# A minibinder for a Campylobacterota deaminase

Our target is a CMP/dCMP-type deaminase domain-containing protein from Campylobacterota.

Target sequence: MSDDDRAMMILEKAVFRAKKELEVNQNFRPFAMILHDDGKIKSIENRVEDIEESYELLRNSMEIRAREDSVDVIALVIDTLIPERFAKDVPTGIRLHLEEKSQENKQVSARYIYVPYELCKTTTSSDIFAKLYPPVPVGFPAEFIKKPKV

Starting binder: MSEEEVRRRLEERYEEKYRKFLREQFRFMRETDGPDPEELMAMFADLYEEFLSDNFFDELFEV

Modelled complex:
Amino acid sequence: MSDDDRAMMILEKAVFRAKKELEVNQNFRPFAMILHDDGKIKSIENRVEDIEESYELLRNSMEIRAREDSVDVIALVIDTLIPERFAKDVPTGIRLHLEEKSQENKQVSARYIYVPYELCKTTTSSDIFAKLYPPVPVGFPAEFIKKPKV
Amino acid sequence: MSEEEVRRRLEERYEEKYRKFLREQFRFMRETDGPDPEELMAMFADLYEEFLSDNFFDELFEV
């Protein structure tokens, strides 16, 4: 499985998990996903009621877990407002904080990927559909998957 | 075919199209050192217009 395929797999899985949660609950709580070098994905979440505390706990967990050599890709996922400069008519989004071990030696080795969404009622029921818009990526140096020292 | 089944098929087409955009966008991003903000805004606007041009959105959602 290529490095592109690994990163893409976790990205798709995280985005569509968030979409499903939005359709059921009209929001979603912070969660993380880790892709290991054996190809297995582990989801991580907590039951902390305060959203900001929940996210901080996930970040702290990722700082510890991302040091393991077996971790290839991590994703931290939140429901958030999109920064104004990237927000057109759709102000809310799924933000994925994605880091890839395969990119650790590049200047840009982490990304926020904002997936704008709208919650829409369908024409034939009161069910909610989460309409997803084209993603907006923002690159930066990795925070969790660090360069090995020489 | 029931209205619910038609709706599910339209939702599946939407999600398939979105997966394709997601892959193409992500691969493009990995080939560059990060997007220029002005270039990104222009690209997003174009993708948004193209994404909305398919009439399956009109069939799914209440206005």
């Amino acid at each position: 499985m290529s490095d592109d395929d690994r990163a893409m797999m976790i990205l798709e899985k995280a985005v569509f998990r968030a979409k499903k949660e939005l359709e059921v609950n009209q929001n979603f709580r912070p969660f993380a996903m880790i892709l290991h070098d054996d190809g297995k994905i582990k989801s991580i979440e907590n039951r902390v009621e305060d959203i900001e505390e929940s996210y901080e706990l996930l970040r702290n967990s990722m700082e510890i877990r991302a040091r393991e050599d077996s971790v290839d890709v991590i994703a931290l996922v939140i429901d958030t407002l999109i920064p104004e400069r990237f927000a057109k008519d759709v102000p809310t989004g799924i933000r994925l904080h994605l880091e890839e071990k395969s990119q650790e030696n590049k200047q840009v080795s982490a990304r926020y990927i904002y997936v704008p969404y709208e919650l829409c009622k369908t024409t034939t029921s009161s069910d909610i559909f989460a309409k997803l818009y084209p993603p907006v990526p923002v690159g930066f140096p990795a925070e969790f998957i660090k360069k090995p020292k020489v | 075919m029931s209205e619910e089944e038609v709706r599910r098929r339209l939702e599946e087409r939407y999600e398939e199209k979105y997966r394709k955009f997601l892959r193409e966008q992500f691969r493009f991003m990995r080939e560059t050192d990060g997007p220029d903000p002005e270039e990104l805004m222009a690209m997003f606007a174009d993708l948004y217009e193209e994404f909305l041009s398919d009439n399956f959105f009109d069939e799914l959602f209440e206005v």

Every structure and outcome here is a computed prediction, untested in the laboratory.

## The first helix and its partners

We begin with Y14H+M29V. Binder Y14 rests on target F129 and hydrogen-bonds to the L132 backbone, while M29 touches target P137 and bonds to R111 through its own backbone. Predicted affinity holds steady. Both hydrogen bonds survive, which may explain the tolerance.

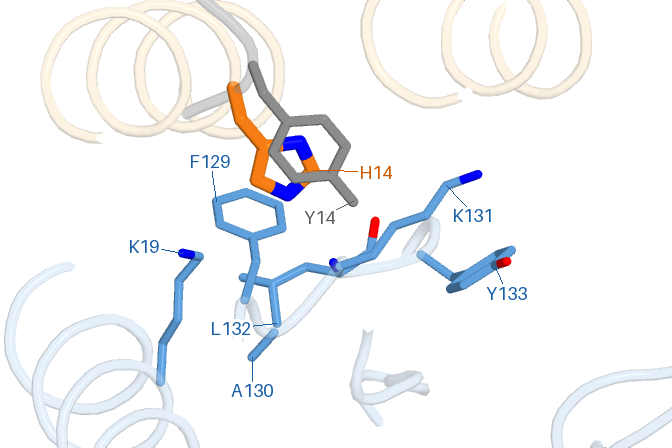
Y14H near target F129, K131 and L132, with the old side chain gray, the new one orange and target residues blue. These views use one predicted model apiece and draw its polar contacts as dashes; some don't hold up in repeat predictions, and the text doesn't count them.

Next comes Y18K+L47A. Binder Y18 lies against target F16, L132 and Y133 and bonds to the Y133 backbone; L47 has no lasting target contact. Predicted affinity decreases sharply, and the binder cannot be reliably placed. Lysine probably suits this greasy patch poorly, though losing L47 could also weaken the binder's fold.

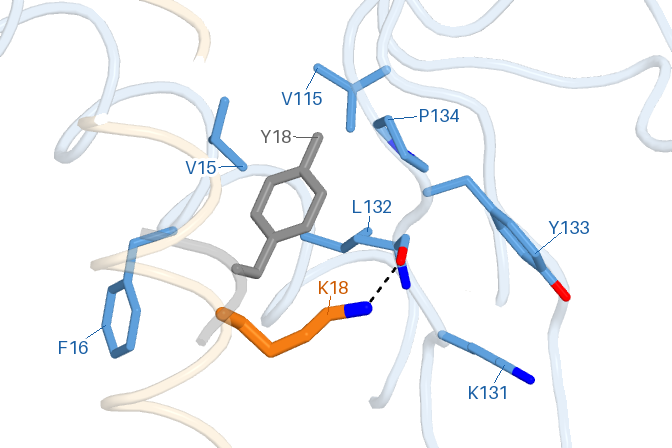
Y18K among target F16, L132 and Y133.

E11A shortens a binder glutamate that leans on target F129. We see no real change in predicted affinity. Alanine still reaches the ring, so the charge seems dispensable.

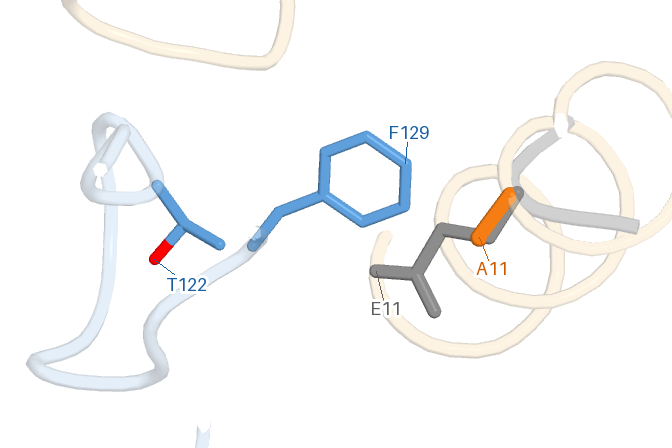
E11A beside target T122 and F129.

Consider R7H+F26Y. Binder R7 touches target T122 and forms a salt bridge with D127, and F26 sits among target A7, M8, L11, L98 and I113. Predicted affinity increases, making this the running best. H7 gives up the salt bridge but bonds to target T123 and touches T124. Y26 keeps the hydrophobic contacts and adds a hydrogen bond to target E100. A hydroxyl plausibly suits this pocket's polar rim, but either substitution could be responsible.

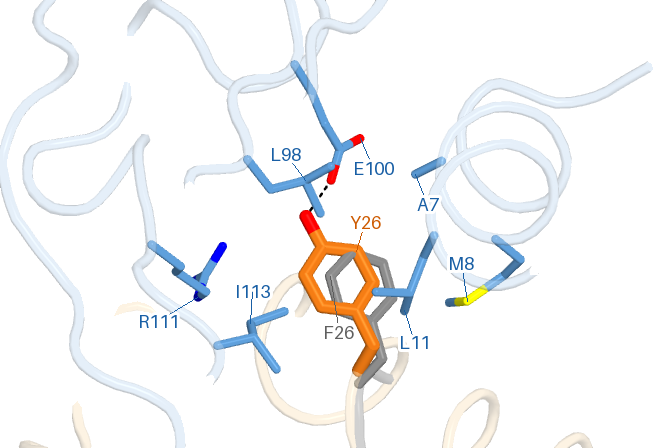
F26Y among target L11, L98, E100 and I113.

## The binder's tail and the acidic patch

On that background we try L60Y+F61L. Binder L60 pairs backbones with target T123, and F61 covers target C120, F129 and K131. Predicted affinity is essentially unchanged. The pairing persists and both new side chains touch target T122, suggesting that the backbone matters more here.

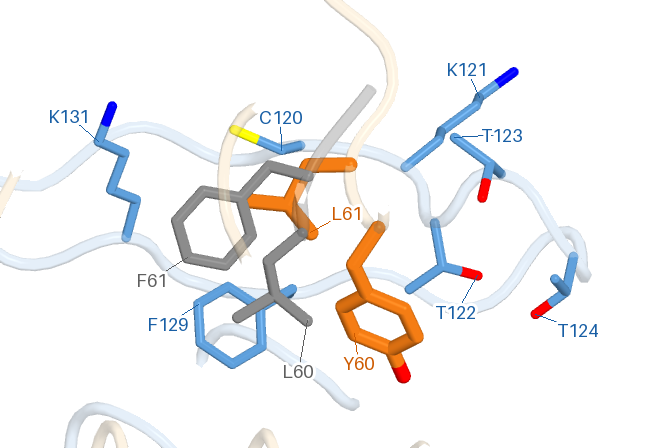
L60Y+F61L beside target C120, T122, T123 and F129.

In R30G+V63I, the outgoing arginine forms salt bridges with target D4 and E100 and a hydrogen bond with S102, while the valine touches target T123. Predicted affinity decreases, and the binding pose becomes uncertain. Glycine removes the charge and tends to loosen helices, making it the likelier cause.

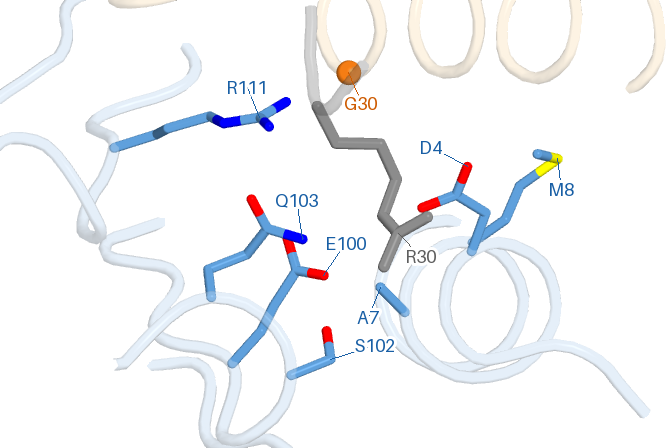
R30G near target D4, E100 and S102.

## The middle of the first helix

Y14R+Y18F replaces the binder tyrosines that bond to the backbones of target L132 and Y133. This pair decreases predicted affinity. R14 keeps its bond but sits near the like charge of target K131. F18 stays well packed yet lacks the hydroxyl to bond to Y133. This candidate alone cannot separate those possible costs.

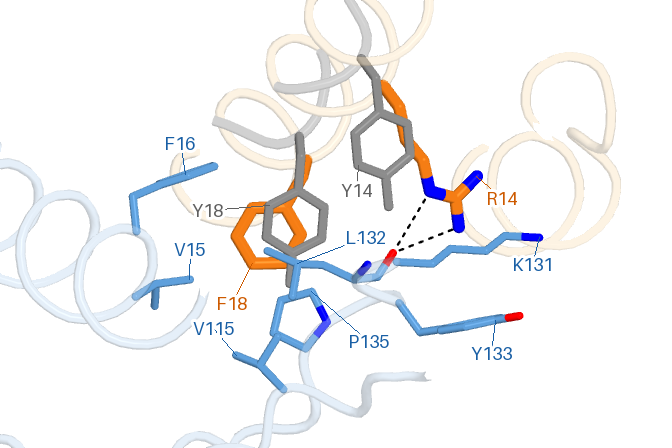
Y14R+Y18F near target F16, K131, L132 and Y133.

With F21L+V63R, we change the binder's contacts with target P134 and P135, and with T123, respectively. Predicted affinity stays about level. Leucine still covers the prolines, while R63 makes no stable contact, so the terminal residue probably contributes little.

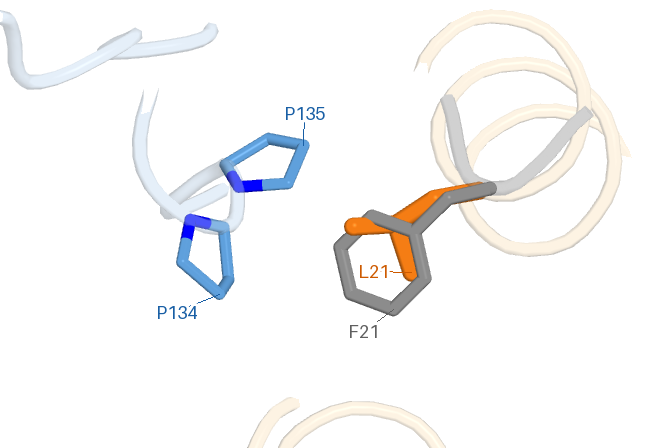
F21L against target P134 and P135.

E15D shortens a binder residue that touches target F16, forms a salt bridge with K19 and lies near the negative E23. The effect on predicted affinity is negligible. Aspartate keeps the bridge and stays clear of E23, with no evident net benefit.

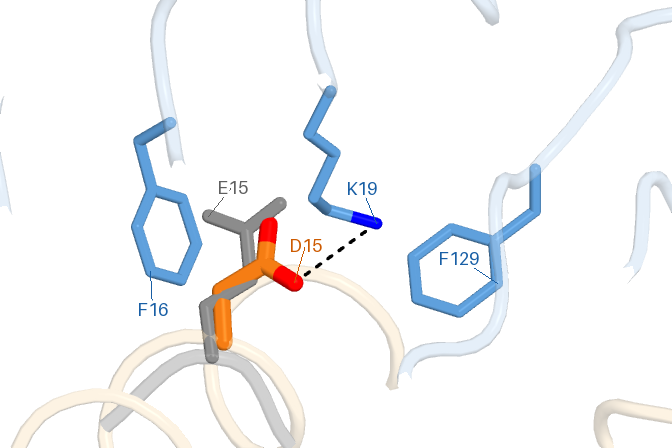
E15D beside target F16, K19 and F129.

Now take Y14F+F61P. Both original binder rings touch target F129; Y14 also bonds to L132, and F61 reaches C120 and K131. Predicted affinity hardly moves. F14 loses the hydrogen bond but packs against K131 and L132, and P61 leaves the target. Neither original interaction appears essential.

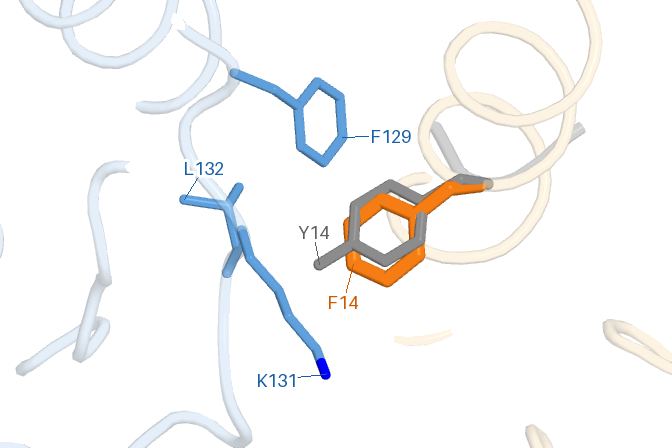
Y14F against target F129, K131 and L132.

## Around the hydrophobic pocket

Y26K+E31Y exchanges the binder tyrosine lying against target L11, L98 and I113, along with a glutamate that has no regular partner. Here predicted affinity decreases. K26 abandons the pocket for a salt bridge with target D5, and Y31 touches target V108. These contacts apparently cannot repay the lost ring.

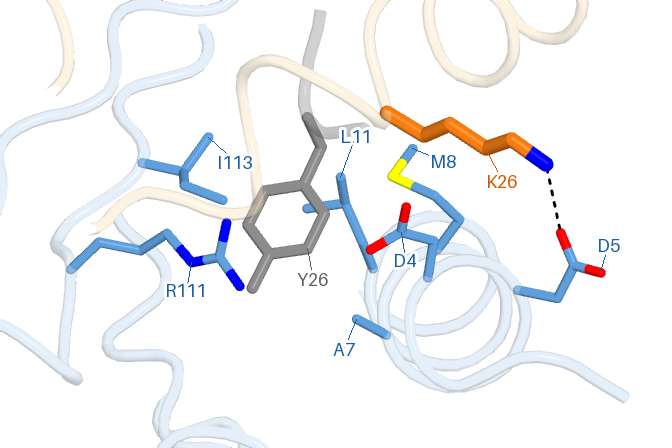
Y26K near target D5, M8, L11 and I113.

In Y18N+R27D, the binder gives up its ring against target F16, V115, L132 and Y133, and its salt bridge to target D4. A large decrease in predicted affinity follows, with no dependable pose. Asparagine is probably too small and polar for the patch, and aspartate may repel D4.

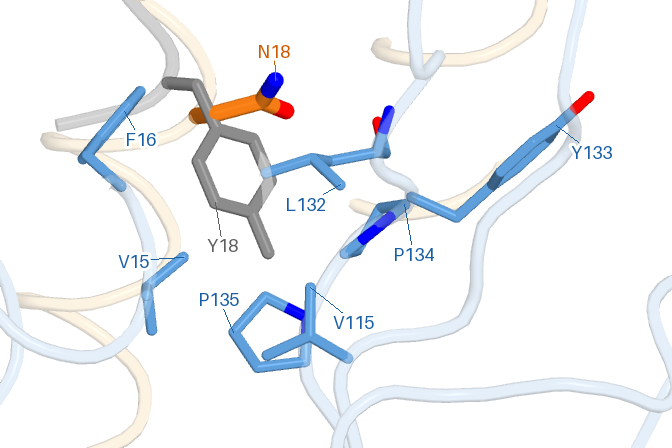
Y18N among target F16, V115, L132 and Y133.

We turn to L22W+R23M. Binder L22 nestles against target L11, V15 and P135, while R23 touches target M8 and pairs with E12. Predicted affinity decreases. Tryptophan additionally reaches target I113 and V115, but the E12 bridge disappears and binder Y18 loses contact with target F16. Crowding, the missing charge, or both may be to blame.

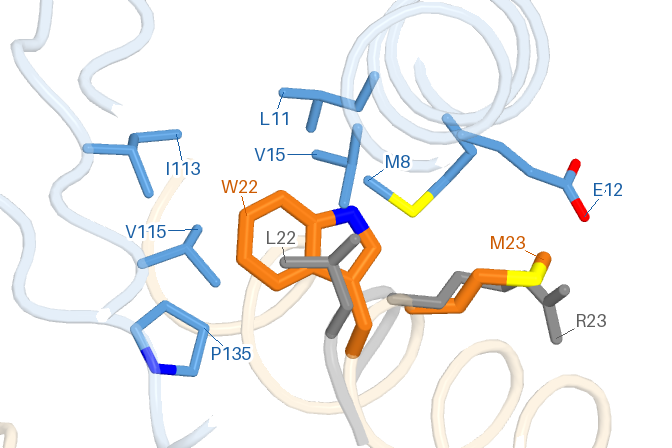
L22W+R23M near target M8, L11, E12 and V15.

R23V+Y26D alters that same partner of target E12, together with the binder's pocket-filling ring. Predicted affinity decreases steeply, and no convincing complex emerges. Aspartate would bring a negative charge into greasy surroundings beside target E100, while valine cannot form the salt bridge.

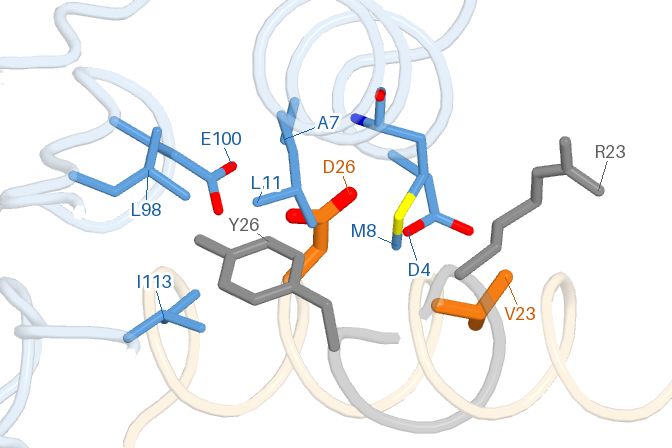
R23V+Y26D, overlaid on the earlier design's pose, near target M8, L11 and E100.

## Around target F129

E11L+E15D changes the binder glutamates that touch target F129 and pair with target K19, respectively. Predicted affinity increases, and this becomes the running best. Both new residues touch F129, and D15 keeps the salt bridge. Since E15D and E11A were each neutral alone, leucine's larger nonpolar surface is a plausible cause, perhaps in cooperation with aspartate.

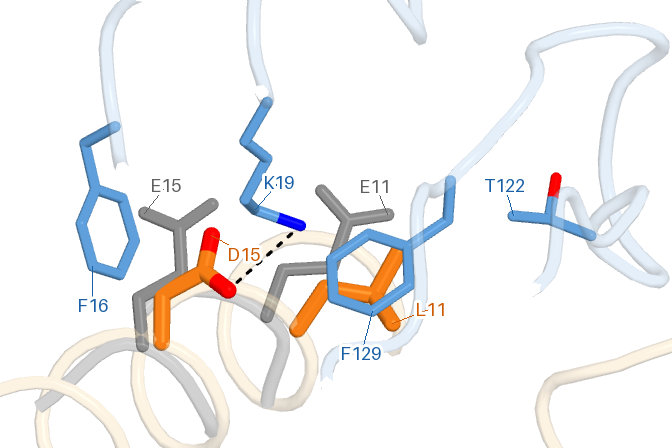
E11L+E15D beside target F16, K19 and F129.

To this design we add Y14R, replacing the binder tyrosine that touches target F129 and bonds to the L132 backbone. The substitution increases predicted affinity and is kept. Arginine preserves the bond and lies along target K131 despite their like charges, while binder Q25 gains a bond to the target P135 backbone. The contacts do not clearly explain the gain. The result does point to Y18F as the earlier pair's liability, although the background differs.

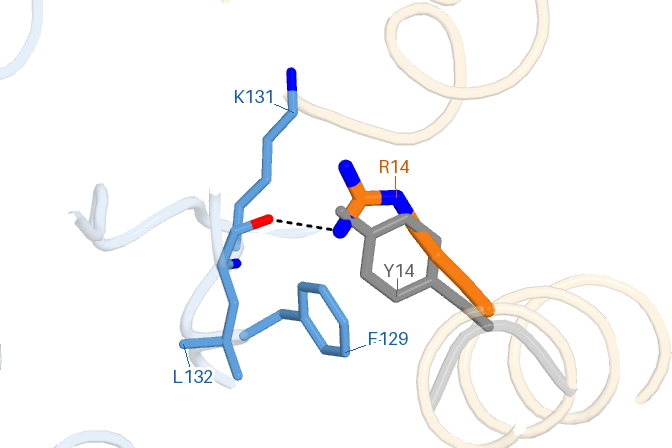
Y14R beside target F129, K131 and L132.

## What the target wants

The best design overall carries R7H+E11L+Y14R+E15D+F26Y, and its predicted affinity is far above that of the start.

Final binder: MSEEEVHRRLLERRDEKYRKFLREQYRFMRETDGPDPEELMAMFADLYEEFLSDNFFDELFEV

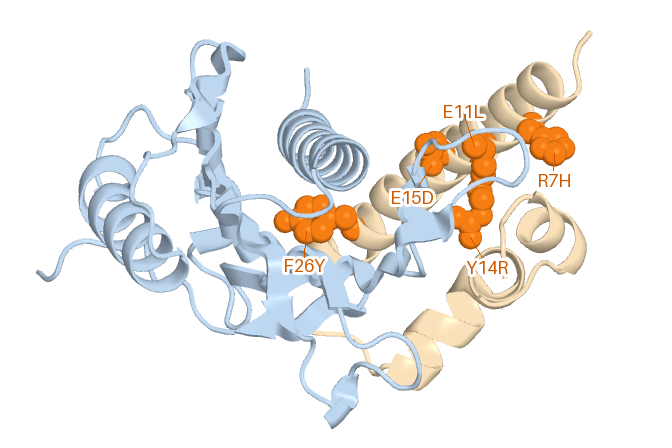
The final complex, with the target pale blue, the binder pale orange and substituted side chains as orange spheres.

The predictions favor an interface carried by the binder's first helix. They favor tyrosine at binder positions 18 and 26, each combining hydrophobic packing with a hydrogen bond, to the target Y133 backbone and to E100 respectively. Between them, leucine fits position 22. Arginines at 23, 27 and 30 complement target E12, D4 and E100. Toward the helix's start, the favored combination is histidine at 7, leucine at 11, arginine at 14 and aspartate at 15, facing target K19. Position 21 and the tail are more permissive.

The predictions argue against charged or small polar residues at 18 and 26, losing the hydroxyl at 18, extra bulk at 22, and removing the arginines that face the target's acids. Those warnings all come from paired substitutions, so each residue's share remains an inference.